# Mutating a nanobody against a Harpellales YCII-related protein

The binder covered a helical face of the target, a YCII-related domain-containing protein from Harpellales, along with neighbouring strand and loop residues. This surface mixed leucine and methionine side chains with serines, charged groups and accessible backbone.

Target sequence: MGEKTKKMFIAFIRDYTDSECLSRRMASLKPHLADVKKLMKSKVFHSGSVMLNDEGKLCGSIIYLNADSEQEVREIIEKDMFYKNNVWDKDSIIIQKVAIPRL

Starting nanobody: EVQLVESGGGLVRAGGSLRLSCAASLRTRNIRILPAGWFRQDPGKEREFVAAISWDSGSTSYPDSVKGRFTISKDNARNAVYLQMNNLKPEDTAVYYCAVDALNKESQILDLYWGQGTQVTVSS

Folding the sequences together gives this model.
Amino acid sequence: MGEKTKKMFIAFIRDYTDSECLSRRMASLKPHLADVKKLMKSKVFHSGSVMLNDEGKLCGSIIYLNADSEQEVREIIEKDMFYKNNVWDKDSIIIQKVAIPRL
Amino acid sequence: EVQLVESGGGLVRAGGSLRLSCAASLRTRNIRILPAGWFRQDPGKEREFVAAISWDSGSTSYPDSVKGRFTISKDNARNAVYLQMNNLKPEDTAVYYCAVDALNKESQILDLYWGQGTQVTVSS
């Protein structure tokens, strides 16, 4: 039985910049973290960080995902409560296939 | 880094009001509170979002189940968060938890902190 090697993608996602975004983020946080935990168990979620601007405020997410395609990554993002509740700016999403060099 | 203590819970008849308080103790000056909020939990169920406030802007968010009845507020000088609950219903009965999402500016670690909870019971 052969097993295909999953590809790796980065998703670079900005948050909306309105004053209400941070409270919407807290409202969405529990289901968002629950989904991330499921993705960690299935090894789809590799790693991630919350982006900070120069003032130290949250302004987005950077997520590394193991997936078969860019379309699979987009589907994962669009199911997330941060996407559904307008924490993540839907027009800001950049998905790029990547490789991690050995250092 | 952050300790949260809730108070103000109790027993109230349907239609009544309660005001919850949450005092935040910050261990160092490197801690920045970003949003604060209230959640509630019935035994055997998951915690449910009730209210959030952005620490800087004061902007608020509520689910439809409490909108118009509950009001979150803050006092930045006291590091305090409040929940005014009006027109209480039996379905509002739960343990209420204060939460803050806070950034340590030195370590760059973002953590979610919870209080121990305060019981609210609404009788018919």
């Amino acid at each position: 039985m052969g097993e295909k090697t999953k590809k790796m993608f980065i998703a670079f996602i900005r948050d909306y910049t309105d004053s209400e975004c941070l409270s919407r983020r807290m409202a969405s946080l529990k289901p968002h973290l629950a989904d991330v935990k499921k993705l960690m168990k299935s090894k789809v979620f590799h790693s991630g960080s919350v982006m900070l601007n120069d003032e130290g405020k949250l302004c987005g997410s950077i997520i590394y995902l193991n997936a078969d395609s860019e379309q699979e990554v987009r589907e994962i993002i669009e199911k997330d409560m941060f996407y559904k509740n307008n924490v993540w700016d839907k027009d800001s999403i950049i998905i790029q296939k990547v490789a991690i060099p050995r250092l | 880094e952050v300790q949260l203590v809730e108070s103000g819970g109790g027993l109230v008849r349907a239609g009544g009001s309660l005001r919850l308080s949450c005092a935040a103790s910050l261990r160092t000056r490197n801690i920045r509170i970003l949003p604060a909020g209230w959640f509630r939990q019935d035994p055997g169920k998951e915690r449910e979002f009730v209210a959030a406030i952005s620490w800087d802007s004061g902007s608020t968010s509520y689910p439809d189940s409490v909108k118009g009845r509950f009001t979150i507020s803050k006092d930045n000088a006291r590091n305090a968060v409040y929940l005014q609950m009006n027109n209480l219903k039996p379905e509002d009965t739960a343990v209420y938890y204060c939460a803050v999402d806070a950034l340590n500016k030195e370590s760059q670690i973002l953590d979610l902190y919870w209080g121990q909870g305060t019981q609210v019971t609404v009788s018919s």

All structures and binding outcomes here were computed, with no measured affinities behind them. Numbering is sequential along each chain, without an antibody scheme.

Initially, the nanobody's CDR2 lay along target Ser19 to Met26, and its framework met Met26, Ala27 and Lys30. CDR1 and CDR3 reached the target's strand and loop residues between Val50 and Leu58, as well as the helix. Each trial was compared with the baseline, the best design up to that point.

## Trial 1

S59G was predicted to strengthen binding and became the baseline. In CDR2, Ser59 had hydrogen-bonded to target Ser19 and packed against Glu20, whereas glycine only grazed them. However, binder Ser54 gained hydrogen bonds to the backbone of target Ser19 and Ser23, so removing a side chain may have let the loop settle better.

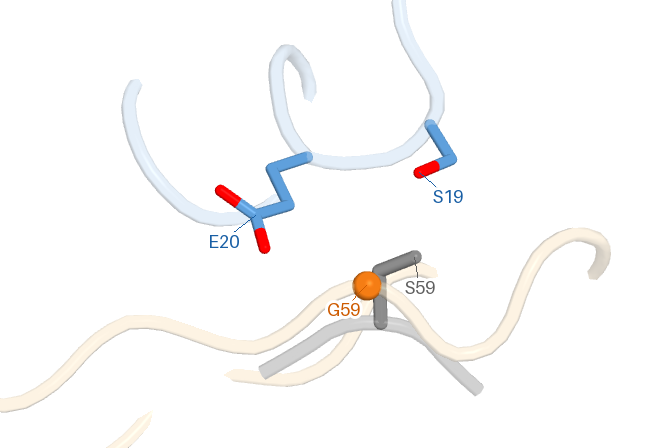
S59G beside target Ser19 and Glu20, with the old side chain gray, the new residue orange and target residues blue. Here and below, any dashes link polar atoms that lie close in one sampled model; some don't hold up in repeat predictions, and the text doesn't count them.

## Trial 2

A52H/S54Q/V100M was predicted to weaken binding sharply, leaving no reliable pose. Binder Ala52 had rested on target Ser23 and Met26, Ser54 had bonded to the helix backbone, and Val100 had brushed Met26. All the replacements were larger, suggesting crowding.

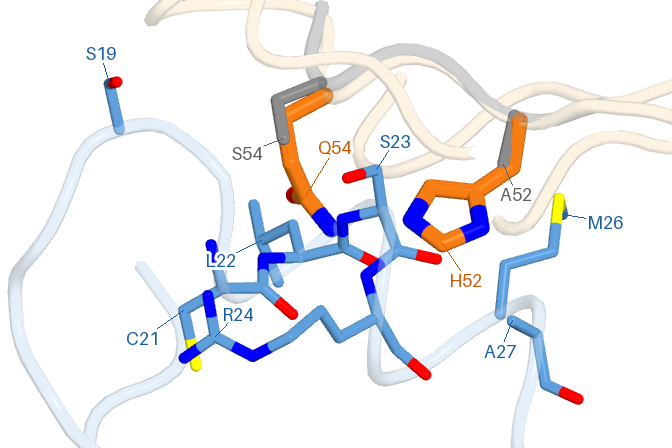
S54Q and A52H laid onto the baseline pose, near target Ser19, Ser23 and Met26.

## Trial 3

With P35Y/A36V/S54N, predicted binding was far weaker and no dependable complex emerged. In CDR1, Pro35 had packed against target Leu22 and Met26, with Ala36 at the edge of Met26. Extra bulk there, or disruption of binder Ser54's hydrogen bonds, could have been responsible.

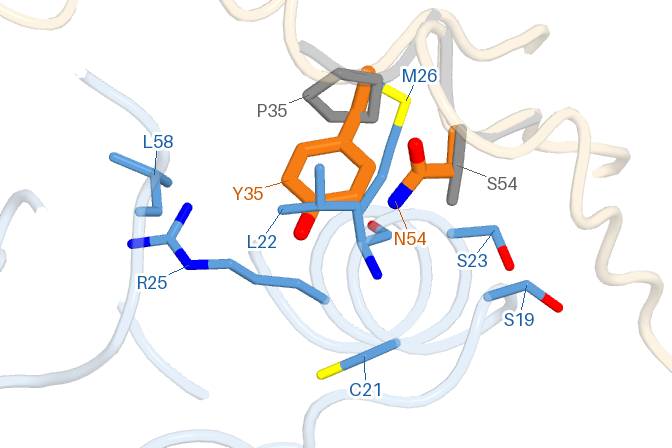
P35Y and S54N overlaid on the baseline pose, near target Ser19, Leu22 and Met26.

## Trial 4

T60S/D101S/L103F greatly weakened predicted binding. Binder position 60 stayed peripheral, and Phe103 packed on target Leu52 as leucine had. Neutral Ser101, however, could not keep aspartate's salt bridge to target Arg25, a plausible cause that these combined mutations did not isolate.

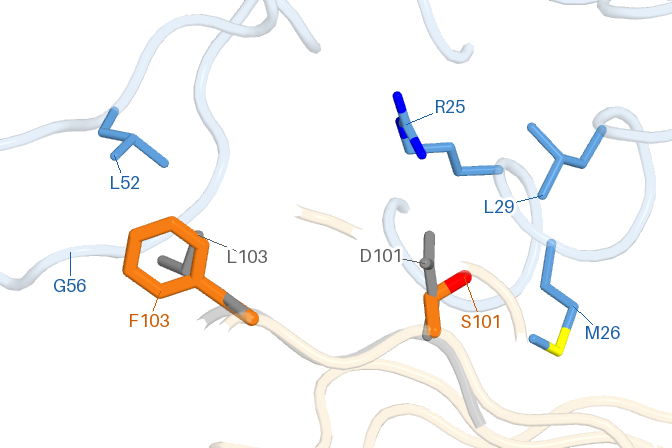
L103F and D101S with target Arg25, Met26 and Leu52.

## Trial 5

L112F alone was predicted to weaken binding. In CDR3, Leu112 had packed against target Leu29, and phenylalanine kept that contact while adding Met26. The contacts did not explain the decline, but they showed that touching more of the target need not help.

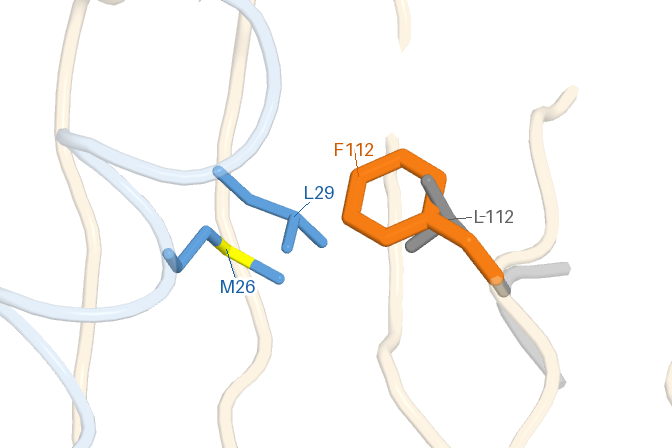
L112F beside target Met26 and Leu29.

## Trial 6

G37L caused a steep drop in predicted binding, with no credible pose. Gly37 in CDR1 had only skimmed target Met26. Leucine may have lacked room there, or disturbed a backbone shape that depended on glycine.

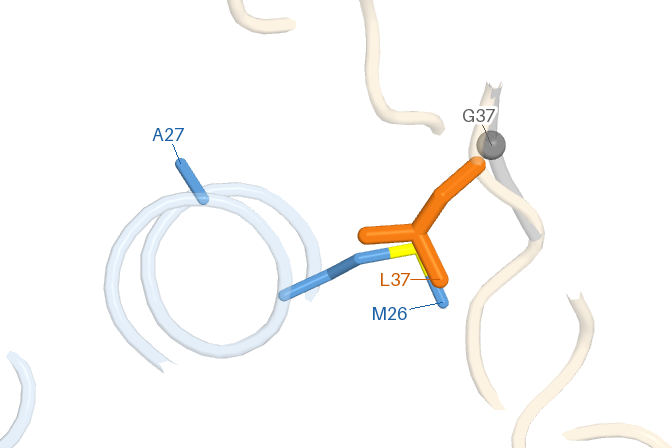
G37L placed on the baseline pose, beside target Met26 and Ala27.

## Trial 7

A36Y/S61V/L103S was predicted to weaken binding severely, and its placement was uncertain. Binder Ser61 had hydrogen-bonded to target Ser23 and the Arg24 backbone, which valine's side chain cannot do. The variant also added bulk near target Met26 and removed the leucine covering Leu52, so the cause remained open.

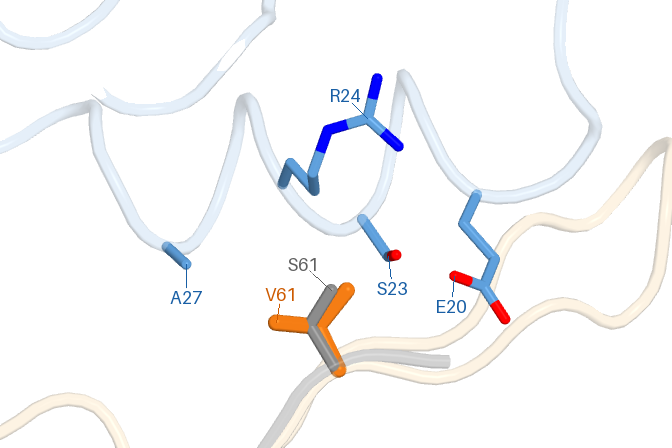
S61V overlaid on the baseline pose, near target Ser23 and Arg24.

## Trial 8

Predicted binding fell heavily with S54K/S57T/L103S, which gave no trustworthy pose. Binder Ser54 and Ser57 had both bonded to the backbone of target Ser19, where long lysine or branched threonine might fit poorly. Ser103 also gave up hydrophobic bulk beside target Leu52.

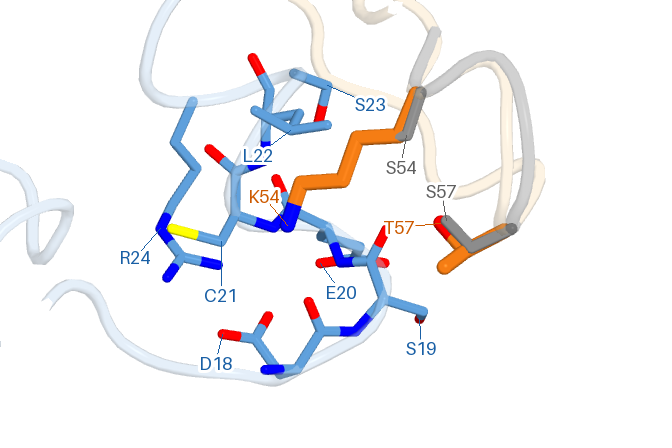
S54K and S57T laid onto the baseline pose, around target Ser19, Leu22 and Ser23.

## Trial 9

R32N/A52P/G59I was predicted to weaken binding. Binder Asn32 lost arginine's hydrogen bonds to the backbone of target Glu55 and Gly56, Pro52 kept Ser23 but lost Met26, and Ile59 packed against Ser19 and Glu20. The pose shifted, with binder Ala36 and Phe49 replacing Pro35 and Phe39 on Met26, apparently a poorer arrangement.

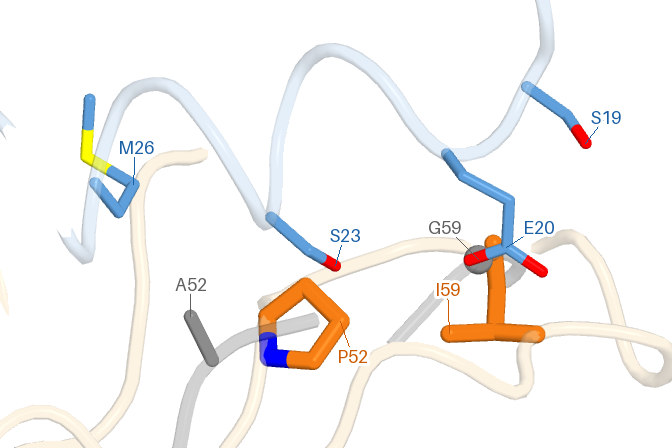
G59I and A52P with target Ser19, Glu20, Ser23 and Met26.

## Trial 10

A52H by itself made predicted binding much weaker and left the pose unresolved. Alanine's methyl group had fitted against target Ser23 and Met26, probably in too tight a space for a histidine ring. This mutation alone could account for the outcome of trial 2.

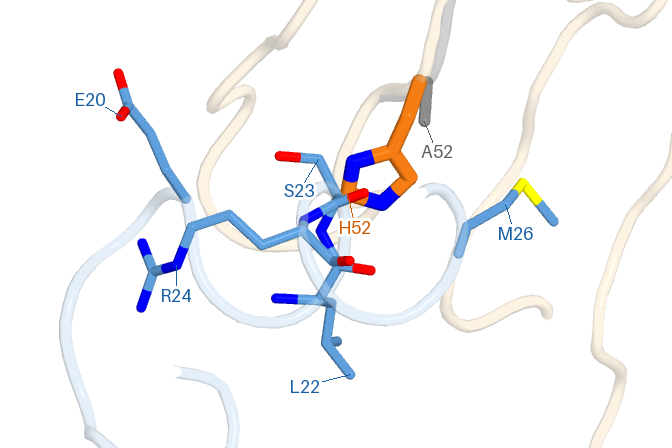
A52H placed on the baseline pose, near target Ser23 and Met26.

## Trial 11

For G37L/S57D/S61G, the prediction was far weaker binding without a reliable pose. G37L had already done this alone. Little could therefore be learned about placing a charge beside target Ser19, or removing the serine that bonded to target Ser23 and Arg24.

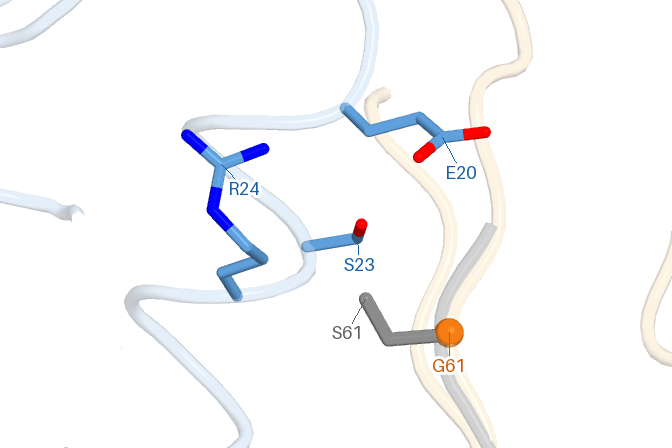
S61G overlaid on the baseline pose, beside target Glu20, Ser23 and Arg24.

## Trial 12

P35A/S54A/L103V strengthened predicted binding and was carried forward. Binder Ala35 kept target Leu22 but lost Met26, Ala54 gave up serine's hydrogen bonds, and Val103 only brushed Leu52. The contacts did not explain the gain. Smaller side chains may have eased the fit, and Ser54's bonds were evidently dispensable in this combination.

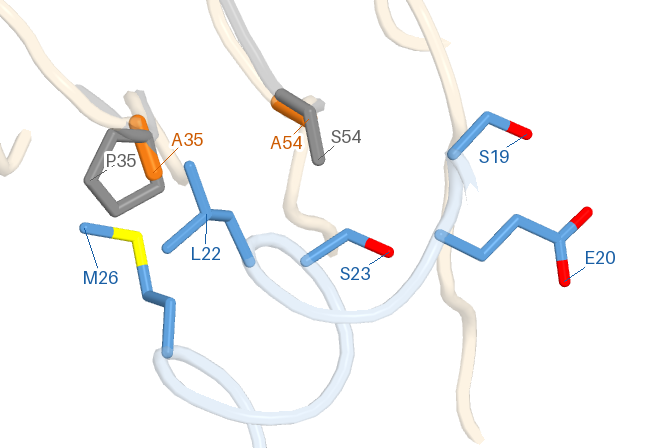
S54A and P35A near target Ser19, Leu22, Ser23 and Met26.

## Trial 13

L34I/G59L/L110M was predicted to weaken binding considerably. Binder Ile34 added target Leu22 to its Leu58 contact, Met110 still covered Val50 and Leu58, and Leu59 pressed on Ser19 and bonded to Ser23 through backbone. Framework Glu46 lost its salt bridge to target Lys30, perhaps because added bulk displaced the binder.

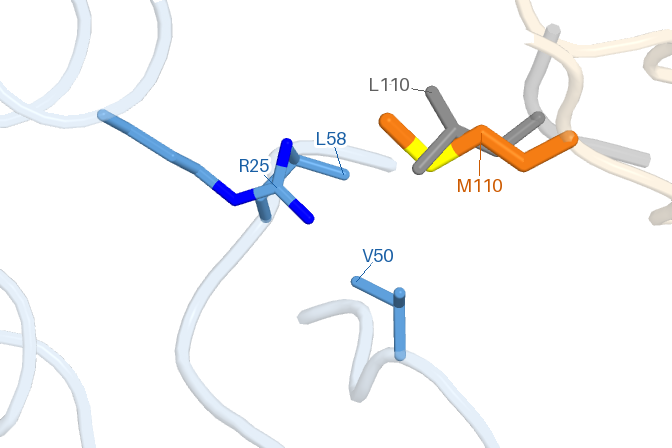
L110M with target Arg25, Val50 and Leu58.

## Trial 14

L34V/S57G left predicted binding about the same, and the baseline stayed. Binder Val34 packed on target Leu22 as well as Leu58, while Gly57 lost serine's hold on Ser19. A new backbone hydrogen bond between binder Gly59 and target Ser19 may have compensated.

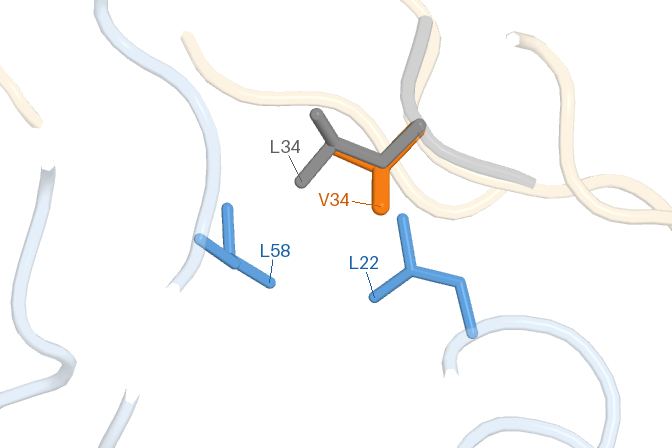
L34V beside target Leu22 and Leu58.

## Trial 15

D101P alone was predicted to weaken binding drastically. Proline traded the salt bridge to target Arg25 for packing on Met26, and binder Leu110 lost target Leu58. Together with trial 4, this suggested that the negative charge mattered, though proline may also have distorted CDR3.

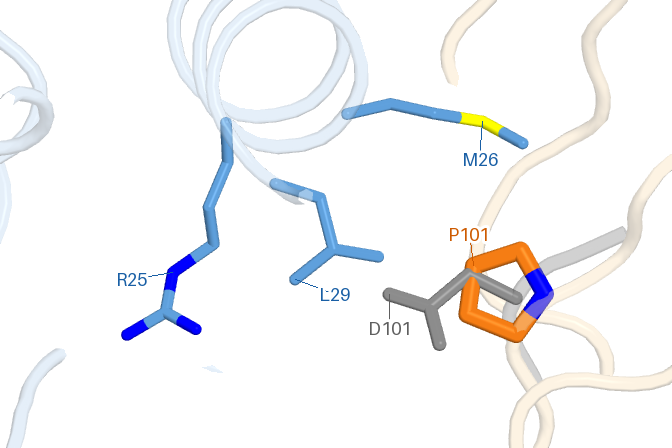
D101P with target Arg25, Met26 and Leu29.

## Trial 16

A large loss of predicted binding followed L34I/G59P/L112P. Binder Ile34 again touched target Leu22 and Leu58, Pro59 packed on Ser19 and Glu20, and Pro112 moved from Leu29 to Leu33. Framework Phe39 also left target Met26. The rigid prolines may have reshaped their loops.

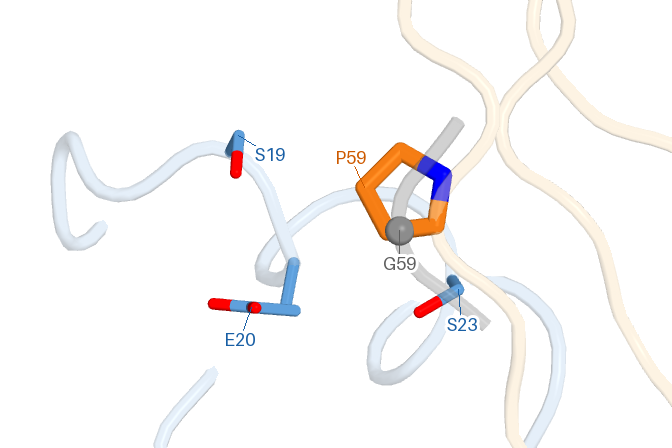
G59P near target Ser19, Glu20 and Ser23.

## Trial 17

A36I/G59H was also predicted to weaken binding strongly. Binder Ile36 stayed marginal to target Met26, while His59 packed against Ser19 and Glu20. Binder Ala52 lost target Ser23, and binder Asp56 lost a salt bridge to target Lys57, consistent with histidine pushing CDR2 out of place.

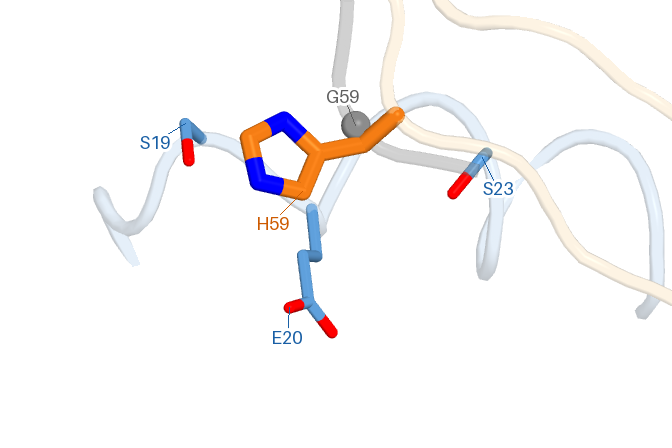
G59H beside target Ser19, Glu20 and Ser23.

## Trial 18

L34Q/K105L was predicted to strengthen binding and became the baseline. Binder Leu34 had simply packed on target Leu58. Glutamine kept that contact, added Lys57, and hydrogen-bonded to the backbone of Gly56 and Leu58. Binder Leu105 packed on target Gly56, where lysine had made no lasting contact. The amide's fit to the loop backbone plausibly helped, though neither mutation was tested alone.

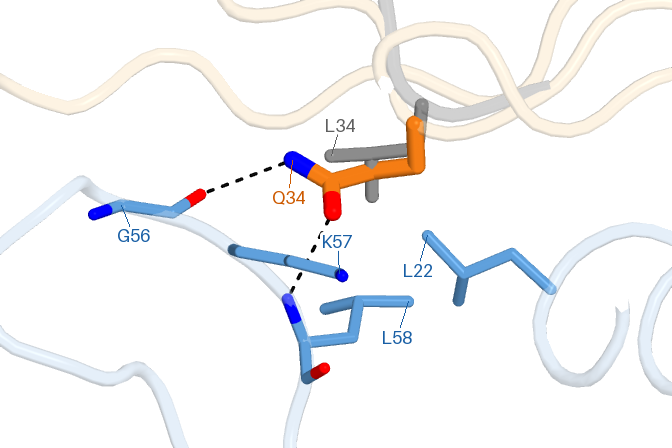
L34Q with target Gly56, Lys57 and Leu58.

## Trial 19

L105K/L112F made little difference to predicted binding and was not kept. Restored binder Lys105 only grazed target Glu55 and Gly56, while Phe112 again covered Met26 and Leu29. Binder Arg32 gained packing and a backbone hydrogen bond at that target loop, possibly offsetting any cost. Leu105 thus appeared dispensable in this setting.

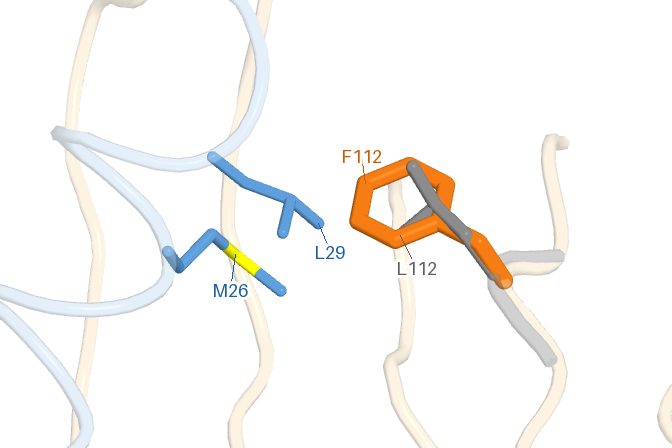
L112F near target Met26 and Leu29.

## The best design

The best design came from trial 18 and carried L34Q/P35A/S54A/S59G/L103V/K105L. It was predicted to bind far more strongly than the starting nanobody, with a confidently modelled interface.

Final sequence: EVQLVESGGGLVRAGGSLRLSCAASLRTRNIRIQAAGWFRQDPGKEREFVAAIAWDSGGTSYPDSVKGRFTISKDNARNAVYLQMNNLKPEDTAVYYCAVDAVNLESQILDLYWGQGTQVTVSS

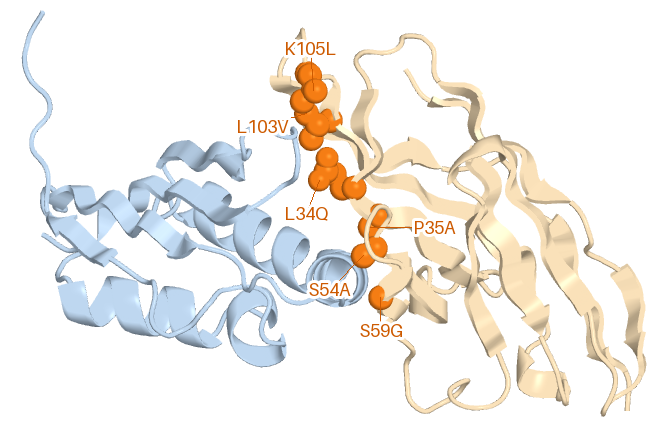
The whole final complex, with the target pale blue, the binder pale orange and side chains that differ from the start as orange spheres.

## What this target wants from a binder

Along the target helix from Ser19 to Ala27, the predictions favored small binder residues: Gly37, Ala52 and Gly59, with Ala35 and Ala54 supported only in combination. Binder Ser57 and Ser61 supplied hydrogen bonds, while framework Phe39 and Phe49 covered target Met26 and Ala27.

The preferred design placed acidic binder residues opposite basic target ones, pairing Asp101 with Arg25 and Asp56 with Lys57. At the target's Gly56 to Leu58 loop, it used binder Gln34 to combine packing with backbone hydrogen bonds. Aliphatic binder residues covered the hydrophobic patches: Val103 on Leu52, Leu110 on Val50 and Leu58, and Leu112 on Leu29.

The predictions argued most directly against bulk at binder positions 37 and 52, and against replacing Asp101. Every variant that replaced Gly59 also fared worse, though always alongside other mutations, and an aromatic ring at 112 brought no benefit.